The target is the large ribosomal subunit protein bL12 from Phytoplasma, part of the ribosomal stalk that helps recruit translation factors. The binder is a minibinder of 88 residues, built mostly from helices.

Target sequence: MSKLDKNDFIESLKKMTLSEIKELTDALKKEFNIESSIMVNSSNSSNQKEDKVENKKFNVILKEVTTDKKVPIIQLVRSITEKGLFEAKELVTTANSIIKQNLEKEKADEIKEQFKKLGAVVELEEFKEE

Starting binder sequence: GPPSKPSAKAIIKLFDDFITLALTIAEKLGKEELAEEFLDELENINDEDEFDEEFEELFKGYPPEDQKELRKYAKAFKLAIKLIAKLS

Modelled complex:
């Protein structure tokens, strides 16, 4: 790949059909060892809920993001909300965006810690059923 | 006959998967400056920007309300190709 004519490769990419784009996407995932579950859904659904805990539910509110490294935060928002990249980017650039609603406290805390590791601030708001 | 055309939503998801993948690869390679530049370019996409005639011909077969979104994603796809080229 690195020894090939880069311009010829780029020109062929510009002429790709939708099927070829899908094949390229799958090939790149394999080449860079990117698992589909990591990109789309990191579903660590465990039924470890204890019914003894207060039945409070929480909304995850993403506060204004001030860090200059927004890419990881956008990717995290995309994985949590299951929205497209443009929508996830809008959520990150909008102050007080609701990222997730109606979460158990344990799950909301996990998400808050994930954002904290990336330099983002999350506020948990108690969810009230209407 | 042949399989029916994919929906506009399916095409948009295909493009979104690719642009997200390009961004993910940039992160894995530690090219954070290129990744942030790519995000800035995505923010500046507008209706007046040109895109390839191949996609234009494809999108003419879709409802006008879908064509605007399809064009935005096609432009984003082209930017993602450029990002991948910078990474290789």
């Amino acid at each position: 790949m690195s020894k090939l004519d880069k311009n010829d490769f780029i020109e062929s990419l510009k002429k790709m059909t939708l099927s070829e784009i899908k094949e390229l996407t799958d090939a790149l995932k394999k080449e860079f060892n990117i698992e589909s579950s990591i990109m789309v859904n990191s579903s660590n659904s465990s039924n470890q809920k204890e019914d003894k805990v207060e039945n409070k539910k929480f909304n995850v509110i993403l506060k204004e993001v001030t860090t200059d490294k927004k890419v990881p935060i956008i990717q995290l928002v995309r994985s949590i909300t299951e929205k497209g990249l443009f929508e996830a980017k809008e959520l990150v650039t909008t102050a007080n965006s609701i990222i997730k609603q109606n979460l158990e406290k344990e799950k909301a805390d996990e998400i808050k810690e994930q954002f904290k590791k990336l330099g983002a601030v999350v506020e948990l708001e108690e969810f009230k059923e209407e | 006959g042949p399989p029916s055309k994919p929906s506009a939503k399916a095409i948009i998801k295909l493009f979104d998967d690719f642009i997200t993948l390009a961004l993910t690869i940039a992160e894995k390679l530690g090219k954070e400056e290129l990744a942030e530049e790519f995000l800035d370019e995505l923010e500046n996409i507008n209706d007046e920007d040109e895109f390839d005639e191949e996609f234009e011909e494809l999108f003419k077969g879709y409802p006008p309300e879908d064509q605007k979104e399809l064009r935005k994603y096609a432009k984003a796809f082209k930017l993602a190709i450029k990002l991948i080229a910078k990474l290789s």

The structures described here are computed models, and the binding outcomes were likewise estimated by computation from predicted interface scores; nothing has been measured in the laboratory.

In the starting model, helix 1 of the binder did much of the work, touching two helical stretches of the target. Its L14, F18, L21 and I25 met the first stretch, around the target's L18, I21, T25 and L28. Its D16, D17, T20, L23 and E27 met the second, around the target's V71, Q75 and R78, with D16 and D17 both forming salt bridges to R78. Helix 2 continued along the second stretch: E32 and E43 paired with the target's K69 and K89, while A35, L39 and L42 covered V71, I74 and F86. Helix 4 added K72, Y73 and A76 against the target's F86, and F77 against its I21. The site is therefore a greasy surface edged with positive charge. Each trial below changed the best design so far, which at first was this starting design.

**Trial 1: positions 42 and 77**

The replacements were L to Y at position 42, in helix 2, and F to Y at position 77, in helix 4. Together they were expected to hurt binding, so the starting design remained the best. L42 had rested on the target's F86; Y42 kept that contact and added K89. F77 had lain against the target's I21; Y77 stayed there and its side chain gained a hydrogen bond to the backbone of L13. The new contacts look favorable, so they do not explain the decline, and the pair cannot be separated.

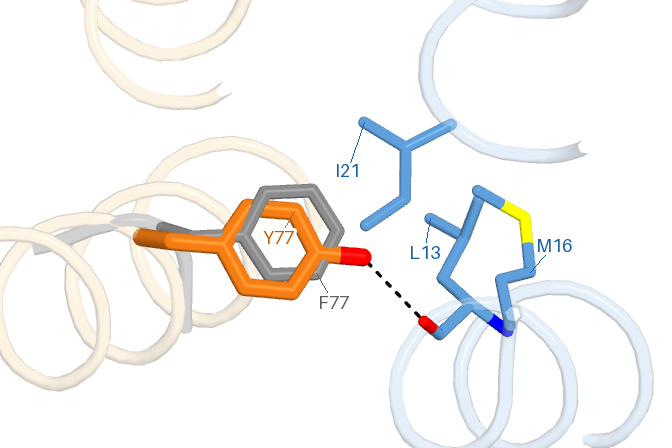
F to Y at position 77, near the target's L13, M16 and I21, with the old side chain in gray, the new one in orange and the target's residues in blue. Each close-up shows one of several predicted models, with close polar atoms joined by dashes; some don't hold up in repeat predictions, and the text doesn't count them.

**Trial 2: positions 18 and 42**

F became R at position 18, in the middle of helix 1, and L became Y at position 42. The pair was expected to hurt, and neither replacement was kept. F18 had been buried against the target's I21, L24 and T25. R18 made only glancing contact with F9, L24 and L28, and the whole pose shifted, while Y42 still met F86. A likely reason is that a charged side chain is a poor substitute for an aromatic one on a greasy surface, though position 42 had changed as well.

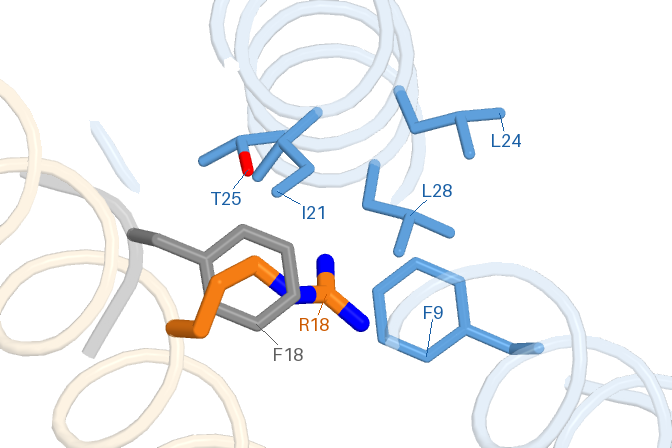
F to R at position 18, near the target's F9, I21, L24, T25 and L28.

**Trial 3: position 36**

The single replacement was E to Y at position 36, in helix 2. It was expected to make little difference, and the best design so far stood. E36 had touched the target's K69 and V71, and its side chain had bonded to the backbone of K70 and V71. Y36 lost all of this except a light touch on K70. Elsewhere, the binder's F15 gained contact with the target's I21, which may have offset part of the loss.

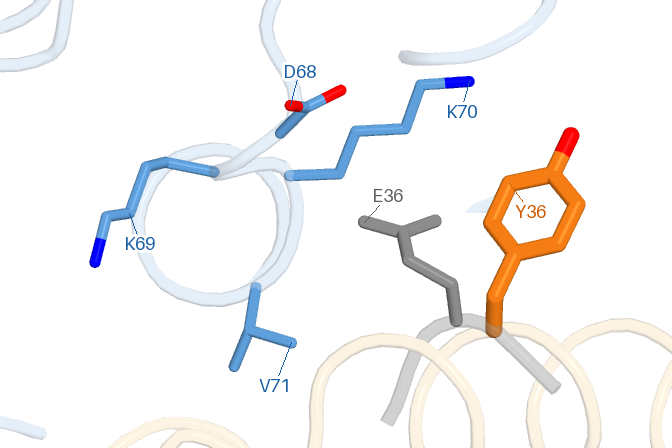
E to Y at position 36, near the target's D68, K69, K70 and V71.

**Trial 4: positions 17 and 39**

Here D was replaced by Y at position 17, in helix 1, and L by Q at position 39, in helix 2. Binding was expected to suffer badly, and the design was dropped. D17 had formed a salt bridge with the target's R78; Y17 turned instead to T25 and S36. L39 had covered V71, I74 and K89, and Q39 kept only the first two. The binder's L23 also lost its contact with L85. Losing a charge pair and placing a polar side chain on a greasy patch could each have contributed, but the trial does not divide the blame.

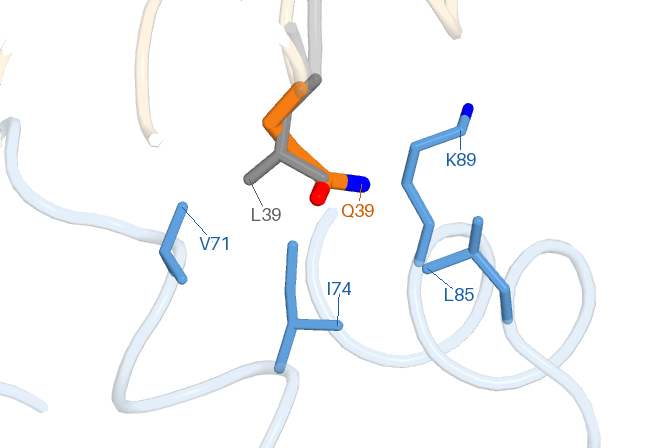
L to Q at position 39, near the target's V71, I74, L85 and K89.

**Trial 5: position 78**

K gave way to R at position 78, in helix 4. The outcome was expected to be about the same, so the replacement was not carried forward. The binder's K78 had only grazed the target's K14, and R78 made no steady contact at all. Nearby, A85 lost its backbone hydrogen bond to the target's K6 and its contact with I10. One positive side chain had replaced another at a spot that contributed little, which fits the small effect.

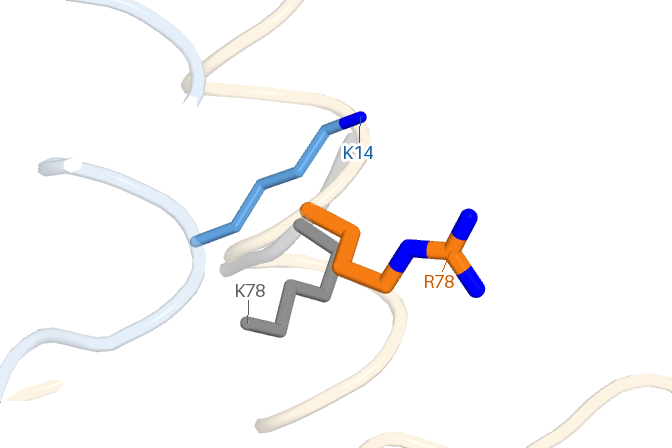
K to R at position 78 of the binder, near the target's K14.

**Trial 6: position 16**

The replacement was D to F at position 16, in helix 1. It was expected to hurt severely, and the starting design was retained. D16 had formed a salt bridge with the target's R78, touched G84, and used its side chain to bond to the backbone of L85. With F16 the modelled complex became too uncertain for its contacts to be read. Phenylalanine has no charge to offer R78, which probably accounts for much of the loss.

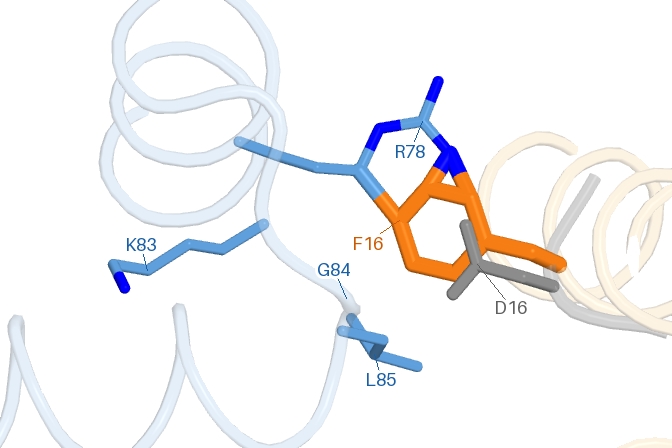
D to F at position 16, near the target's R78, K83, G84 and L85.

**Trial 7: position 55**

F was exchanged for V at position 55, in a loop. No real change in binding was expected, and the best design so far was left alone. F55 had rested on the target's I21, whereas the smaller V55 reached nothing steadily. The binder's L58 also lost its contact with L18, while K28 gained a hydrogen bond to the backbone of N33. The model thus appears to tolerate losing this loop contact.

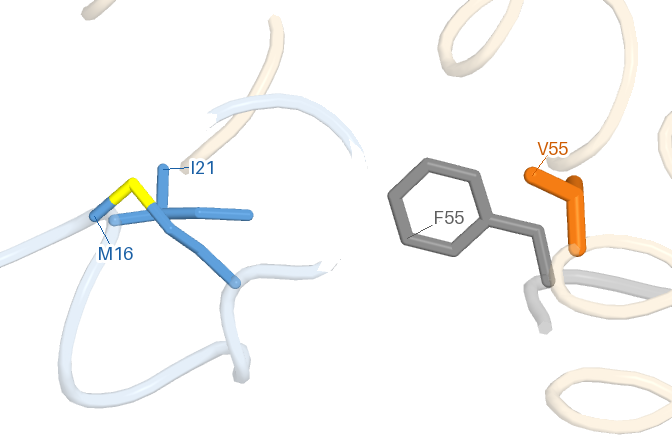
F to V at position 55, near the target's M16 and I21.

**Trial 8: position 23**

At position 23, in helix 1, L was replaced by K. This was expected to hurt severely, and it was not kept. L23 had sat against the target's V71, Q75 and L85. No reliable placement emerged for K23, so its new contacts cannot be described. The probable difficulty is a positive charge where the target offers mainly greasy side chains.

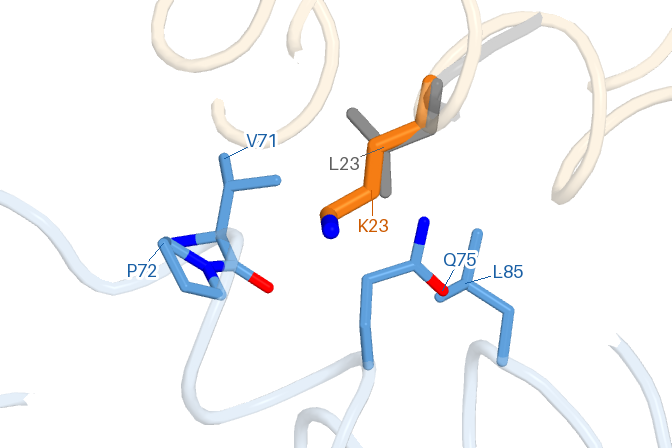
L to K at position 23, with the variant laid onto the earlier design's pose, near the target's V71, P72, Q75 and L85.

**Trial 9: position 27**

E was shortened to D at position 27, also in helix 1. Binding was expected to stay about level, so the design did not advance. E27 had touched the target's V71 and hydrogen-bonded to Q75; D27 kept the first contact and lost the second. Aspartate carries the same charge on a shorter side chain, which may be why the bond to Q75 disappeared. That bond seems to have mattered little to the prediction.

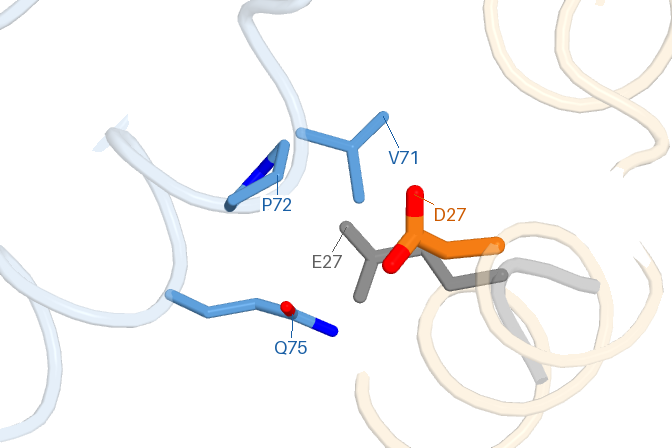
E to D at position 27, near the target's V71, P72 and Q75.

**Trial 10: position 16 again**

Position 16 was changed once more, this time from D to L. Again the replacement was expected to do great harm, and D16 stayed. As with F16, the model gave no dependable pose, so the new contacts are unknown. What F and L share is the lack of a negative charge to pair with the target's R78, and that is the simplest explanation for both results.

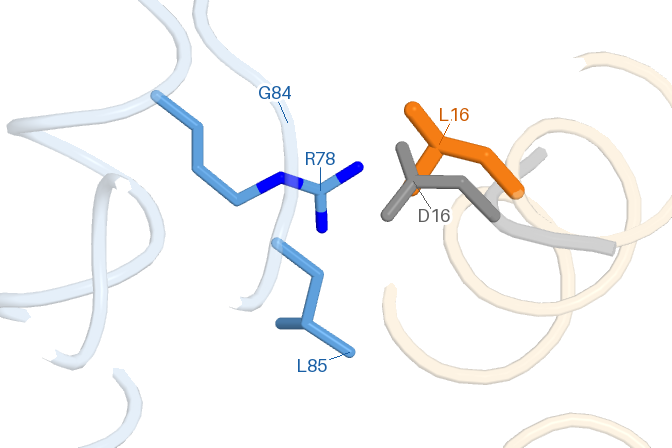
D to L at position 16, near the target's R78, G84 and L85.

**Trial 11: positions 32 and 42**

Two positions in helix 2 changed: E to I at 32 and L to Y at 42. The combination was expected to weaken binding and was set aside. E32 had formed a salt bridge with the target's K69; I32 moved onto V71 and P72 instead. Y42 touched L85, F86 and K89, more than L42 had. The lost charge pair may have cost more than these contacts returned, but the trial does not isolate it.

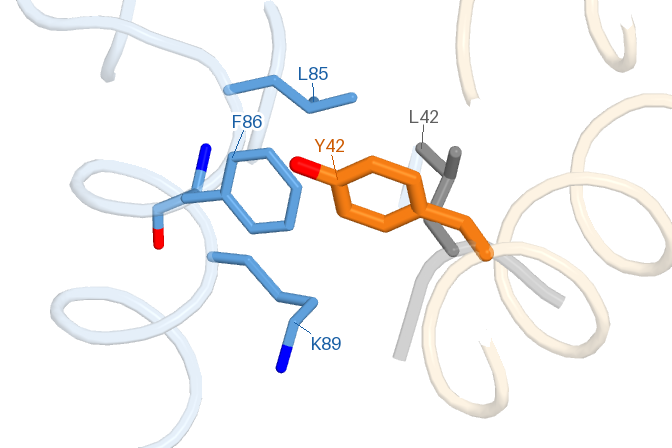
L to Y at position 42, near the target's L85, F86 and K89.

**Trial 12: positions 36 and 45**

The replacements were E to M at position 36, in helix 2, and I to L at position 45, in the loop that follows. They were expected to hurt, and the best design so far was unchanged. M36 kept a contact with the target's K70 but lost those with K69 and V71, along with the side-chain bonds to the backbone. L45 settled on F86, which I45 had only brushed. The salt bridge from the binder's E32 to K69 also vanished. Less polar and charged pairing beside the lysines is a plausible cause, though the two replacements came together.

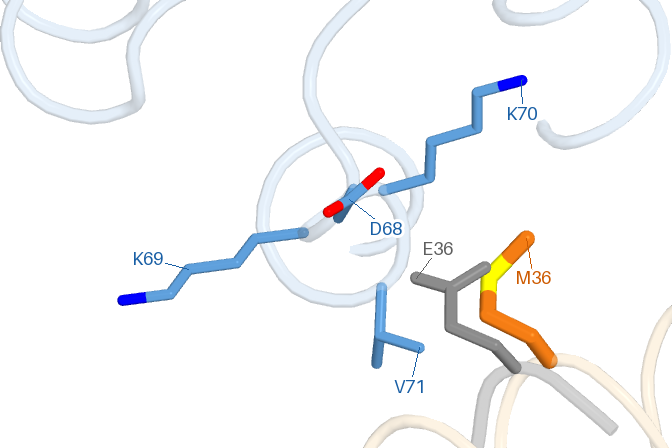
E to M at position 36, near the target's D68, K69, K70 and V71.

**Trial 13: positions 77 and 86**

In helix 4, F became T at position 77 and K became N at position 86. Little change was expected, and neither was adopted. T77 only skimmed the target's I21, where F77 had made fuller contact. N86 gained a hydrogen bond to K6, which K86 had not touched, but A85 lost its own backbone bond to K6. The binder's F15 and F55 picked up contacts with I21 and L18, so the gains and losses may roughly cancel.

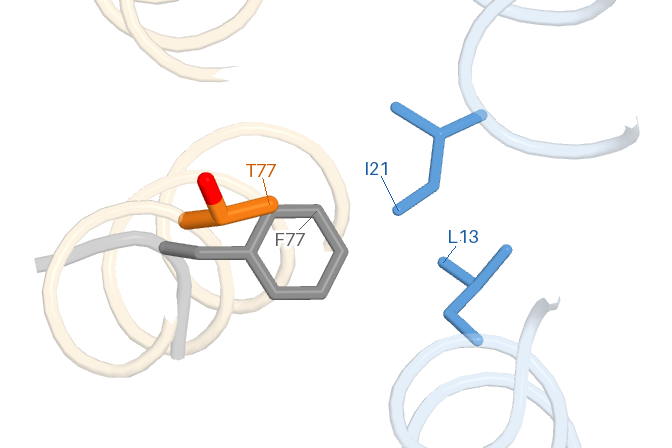
F to T at position 77, near the target's L13 and I21.

**Trial 14: positions 29 and 32**

L was replaced by W at position 29, near the end of helix 1, and E by Q at position 32, at the start of helix 2. The pair was expected to leave binding about where it was, and the earlier residues stayed. W29 held the same contact with the target's F32 that L29 had made. Q32, without a charge, lost the salt bridge to K69 and touched nothing steadily. The binder's L42 gained a contact with L85, which may have helped to compensate.

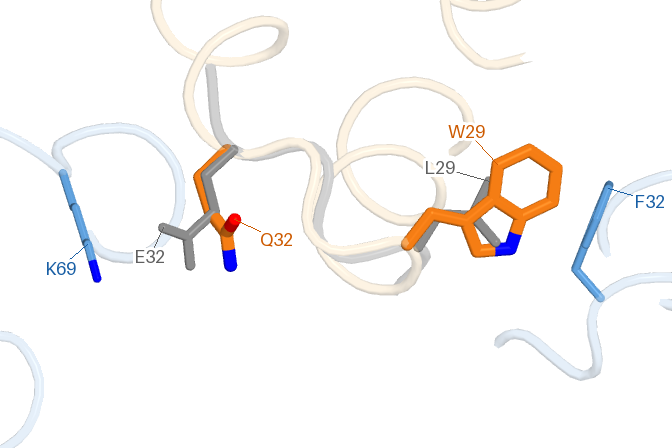
L to W at position 29 and E to Q at position 32, near the target's F32 and K69.

**Trial 15: positions 54 and 72**

The loop residue at position 54 went from E to D, and position 72, in helix 4, went from K to V. Together they were expected to hurt, so both were discarded. D54 still only grazed the target's lysines, K14 and K15, and V72 still met F86 as K72 had. The side chain of the binder's E36 lost its bond to the backbone of V71. These modest shifts do not clearly explain the decline.

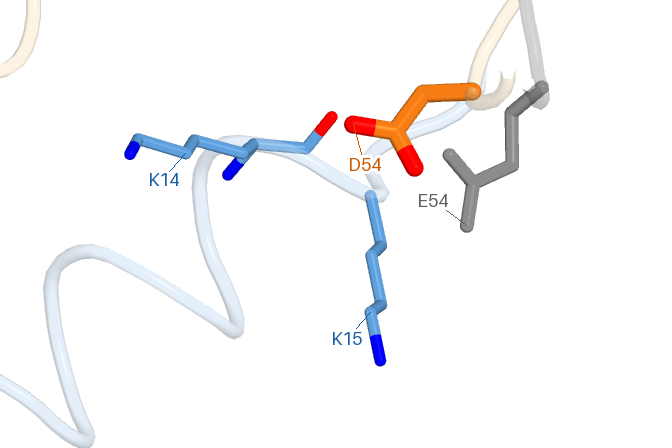
E to D at position 54, near the target's K14 and K15.

**Trial 16: positions 14 and 55**

L was changed to M at position 14, in helix 1, and F to W at position 55, in the loop. Binding was expected to be essentially unchanged, and the replacements went no further. M14 stayed on the target's L18 and I21 but gave up K22, while W55 kept F55's contact with I21. In both cases one greasy side chain replaced another, which fits the quiet result.

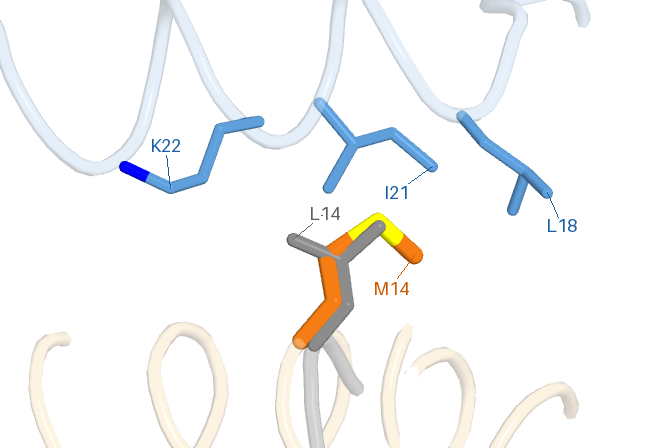
L to M at position 14, near the target's L18, I21 and K22.

**Trial 17: position 35**

The replacement was A to S at position 35, in helix 2. It was expected to help, and S35 became part of the best design so far. A35 had touched the target's V71, and S35 did the same. The visible difference was elsewhere: the binder's L42 now also reached L85. Serine is only slightly larger than alanine, so it fits the same space, but the contacts do not fully show why the prediction improved.

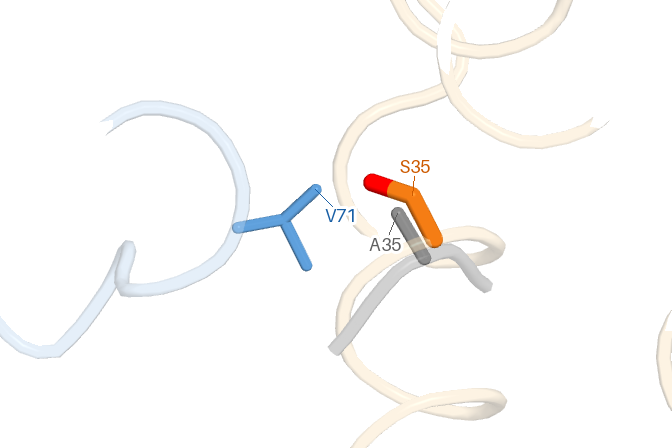
A to S at position 35, near the target's V71.

**Trial 18: position 82**

Working from the design with S35, K was replaced by E at position 82, in helix 4. Alone, it was expected to neither help nor hurt noticeably, and the S35 design remained the best. K82 had made no steady contact; E82 formed a salt bridge with the target's K14. A85, however, lost its backbone hydrogen bond to K6. The new pairing of opposite charges makes chemical sense, and the loss nearby may have offset it.

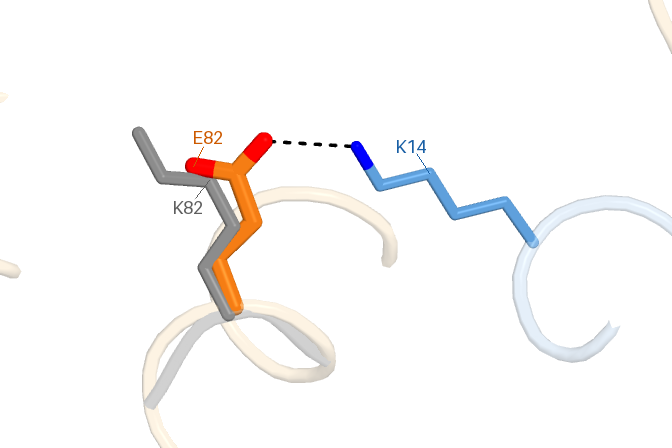
K to E at position 82, near the target's K14.

**Trial 19: positions 21 and 82**

The same K to E at position 82 was now joined by L to T at position 21, in helix 1, again on the design with S35. The pair was expected to help, and both replacements were carried forward. L21 had covered the target's T25, L28, K29 and I34; the smaller, more polar T21 only brushed them. E82 again paired with K14. Since E82 alone had changed little, T21 seems to matter, either by itself or in combination, but the lost contacts do not explain how.

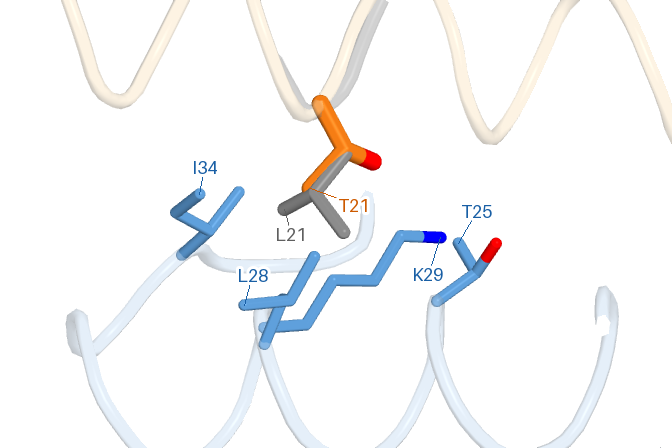
L to T at position 21, near the target's T25, L28, K29 and I34.

**The final design**

The overall best design was that of trial 19, carrying S35, T21 and E82. It was predicted to bind far better than the starting design, with a confidently modelled interface. D16 still paired with the target's R78, E43 with K89 and E82 with K14, and A85 kept its backbone hydrogen bond to K6.

Final binder sequence: GPPSKPSAKAIIKLFDDFITTALTIAEKLGKEELSEEFLDELENINDEDEFDEEFEELFKGYPPEDQKELRKYAKAFKLAIELIAKLS

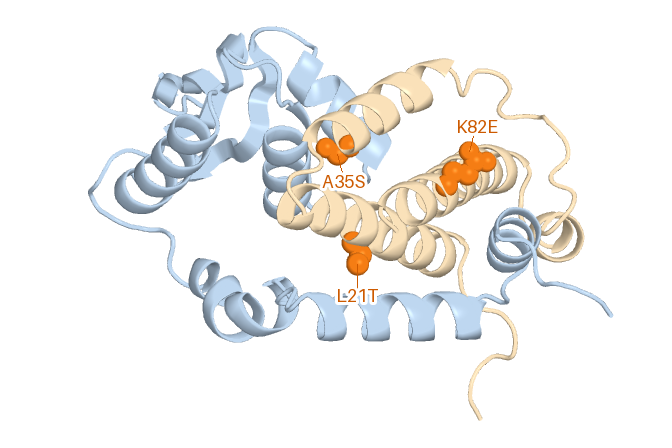
The whole final complex, with the target in pale blue, the binder in pale orange, and the side chains that differ from the start (T21, S35 and E82) as orange spheres.

**What this target wants from a binder**

The predictions favor a greasy core with negative charges around it. Position 16 of the binder is the clearest case: it should keep an aspartate facing the target's R78, since both greasy replacements were expected to be very damaging. Position 23 should stay greasy against V71 and L85, where lysine fared very badly. Positions 18 and 39 probably need greasy side chains too, and position 17 its negative charge, but those replacements were tested only in pairs.

At position 42, leucine is the safer choice. Tyrosine there was expected to hurt in all three trials, despite keeping its contact with F86, though always beside another replacement. Position 35 suits a small side chain, with serine favored over alanine.

Negative side chains suit the target's lysines, but not every such contact carries equal weight. E82 gained a salt bridge to K14 yet helped only alongside T21. At position 36, tyrosine was tolerated, while methionine was expected to hurt only in company with a second replacement. At position 32, glutamine beside W29 changed little, and isoleucine beside Y42 went with a decline.

Other positions appear forgiving. Valine at 55, aspartate at 27 and arginine at 78 each changed little alone. Threonine at 21 shows that giving up greasy contact need not hurt. What the predictions advise against is putting positive charge into the greasy core or removing the negative charge that faces R78. They also caution against judging a replacement by its number of contacts alone.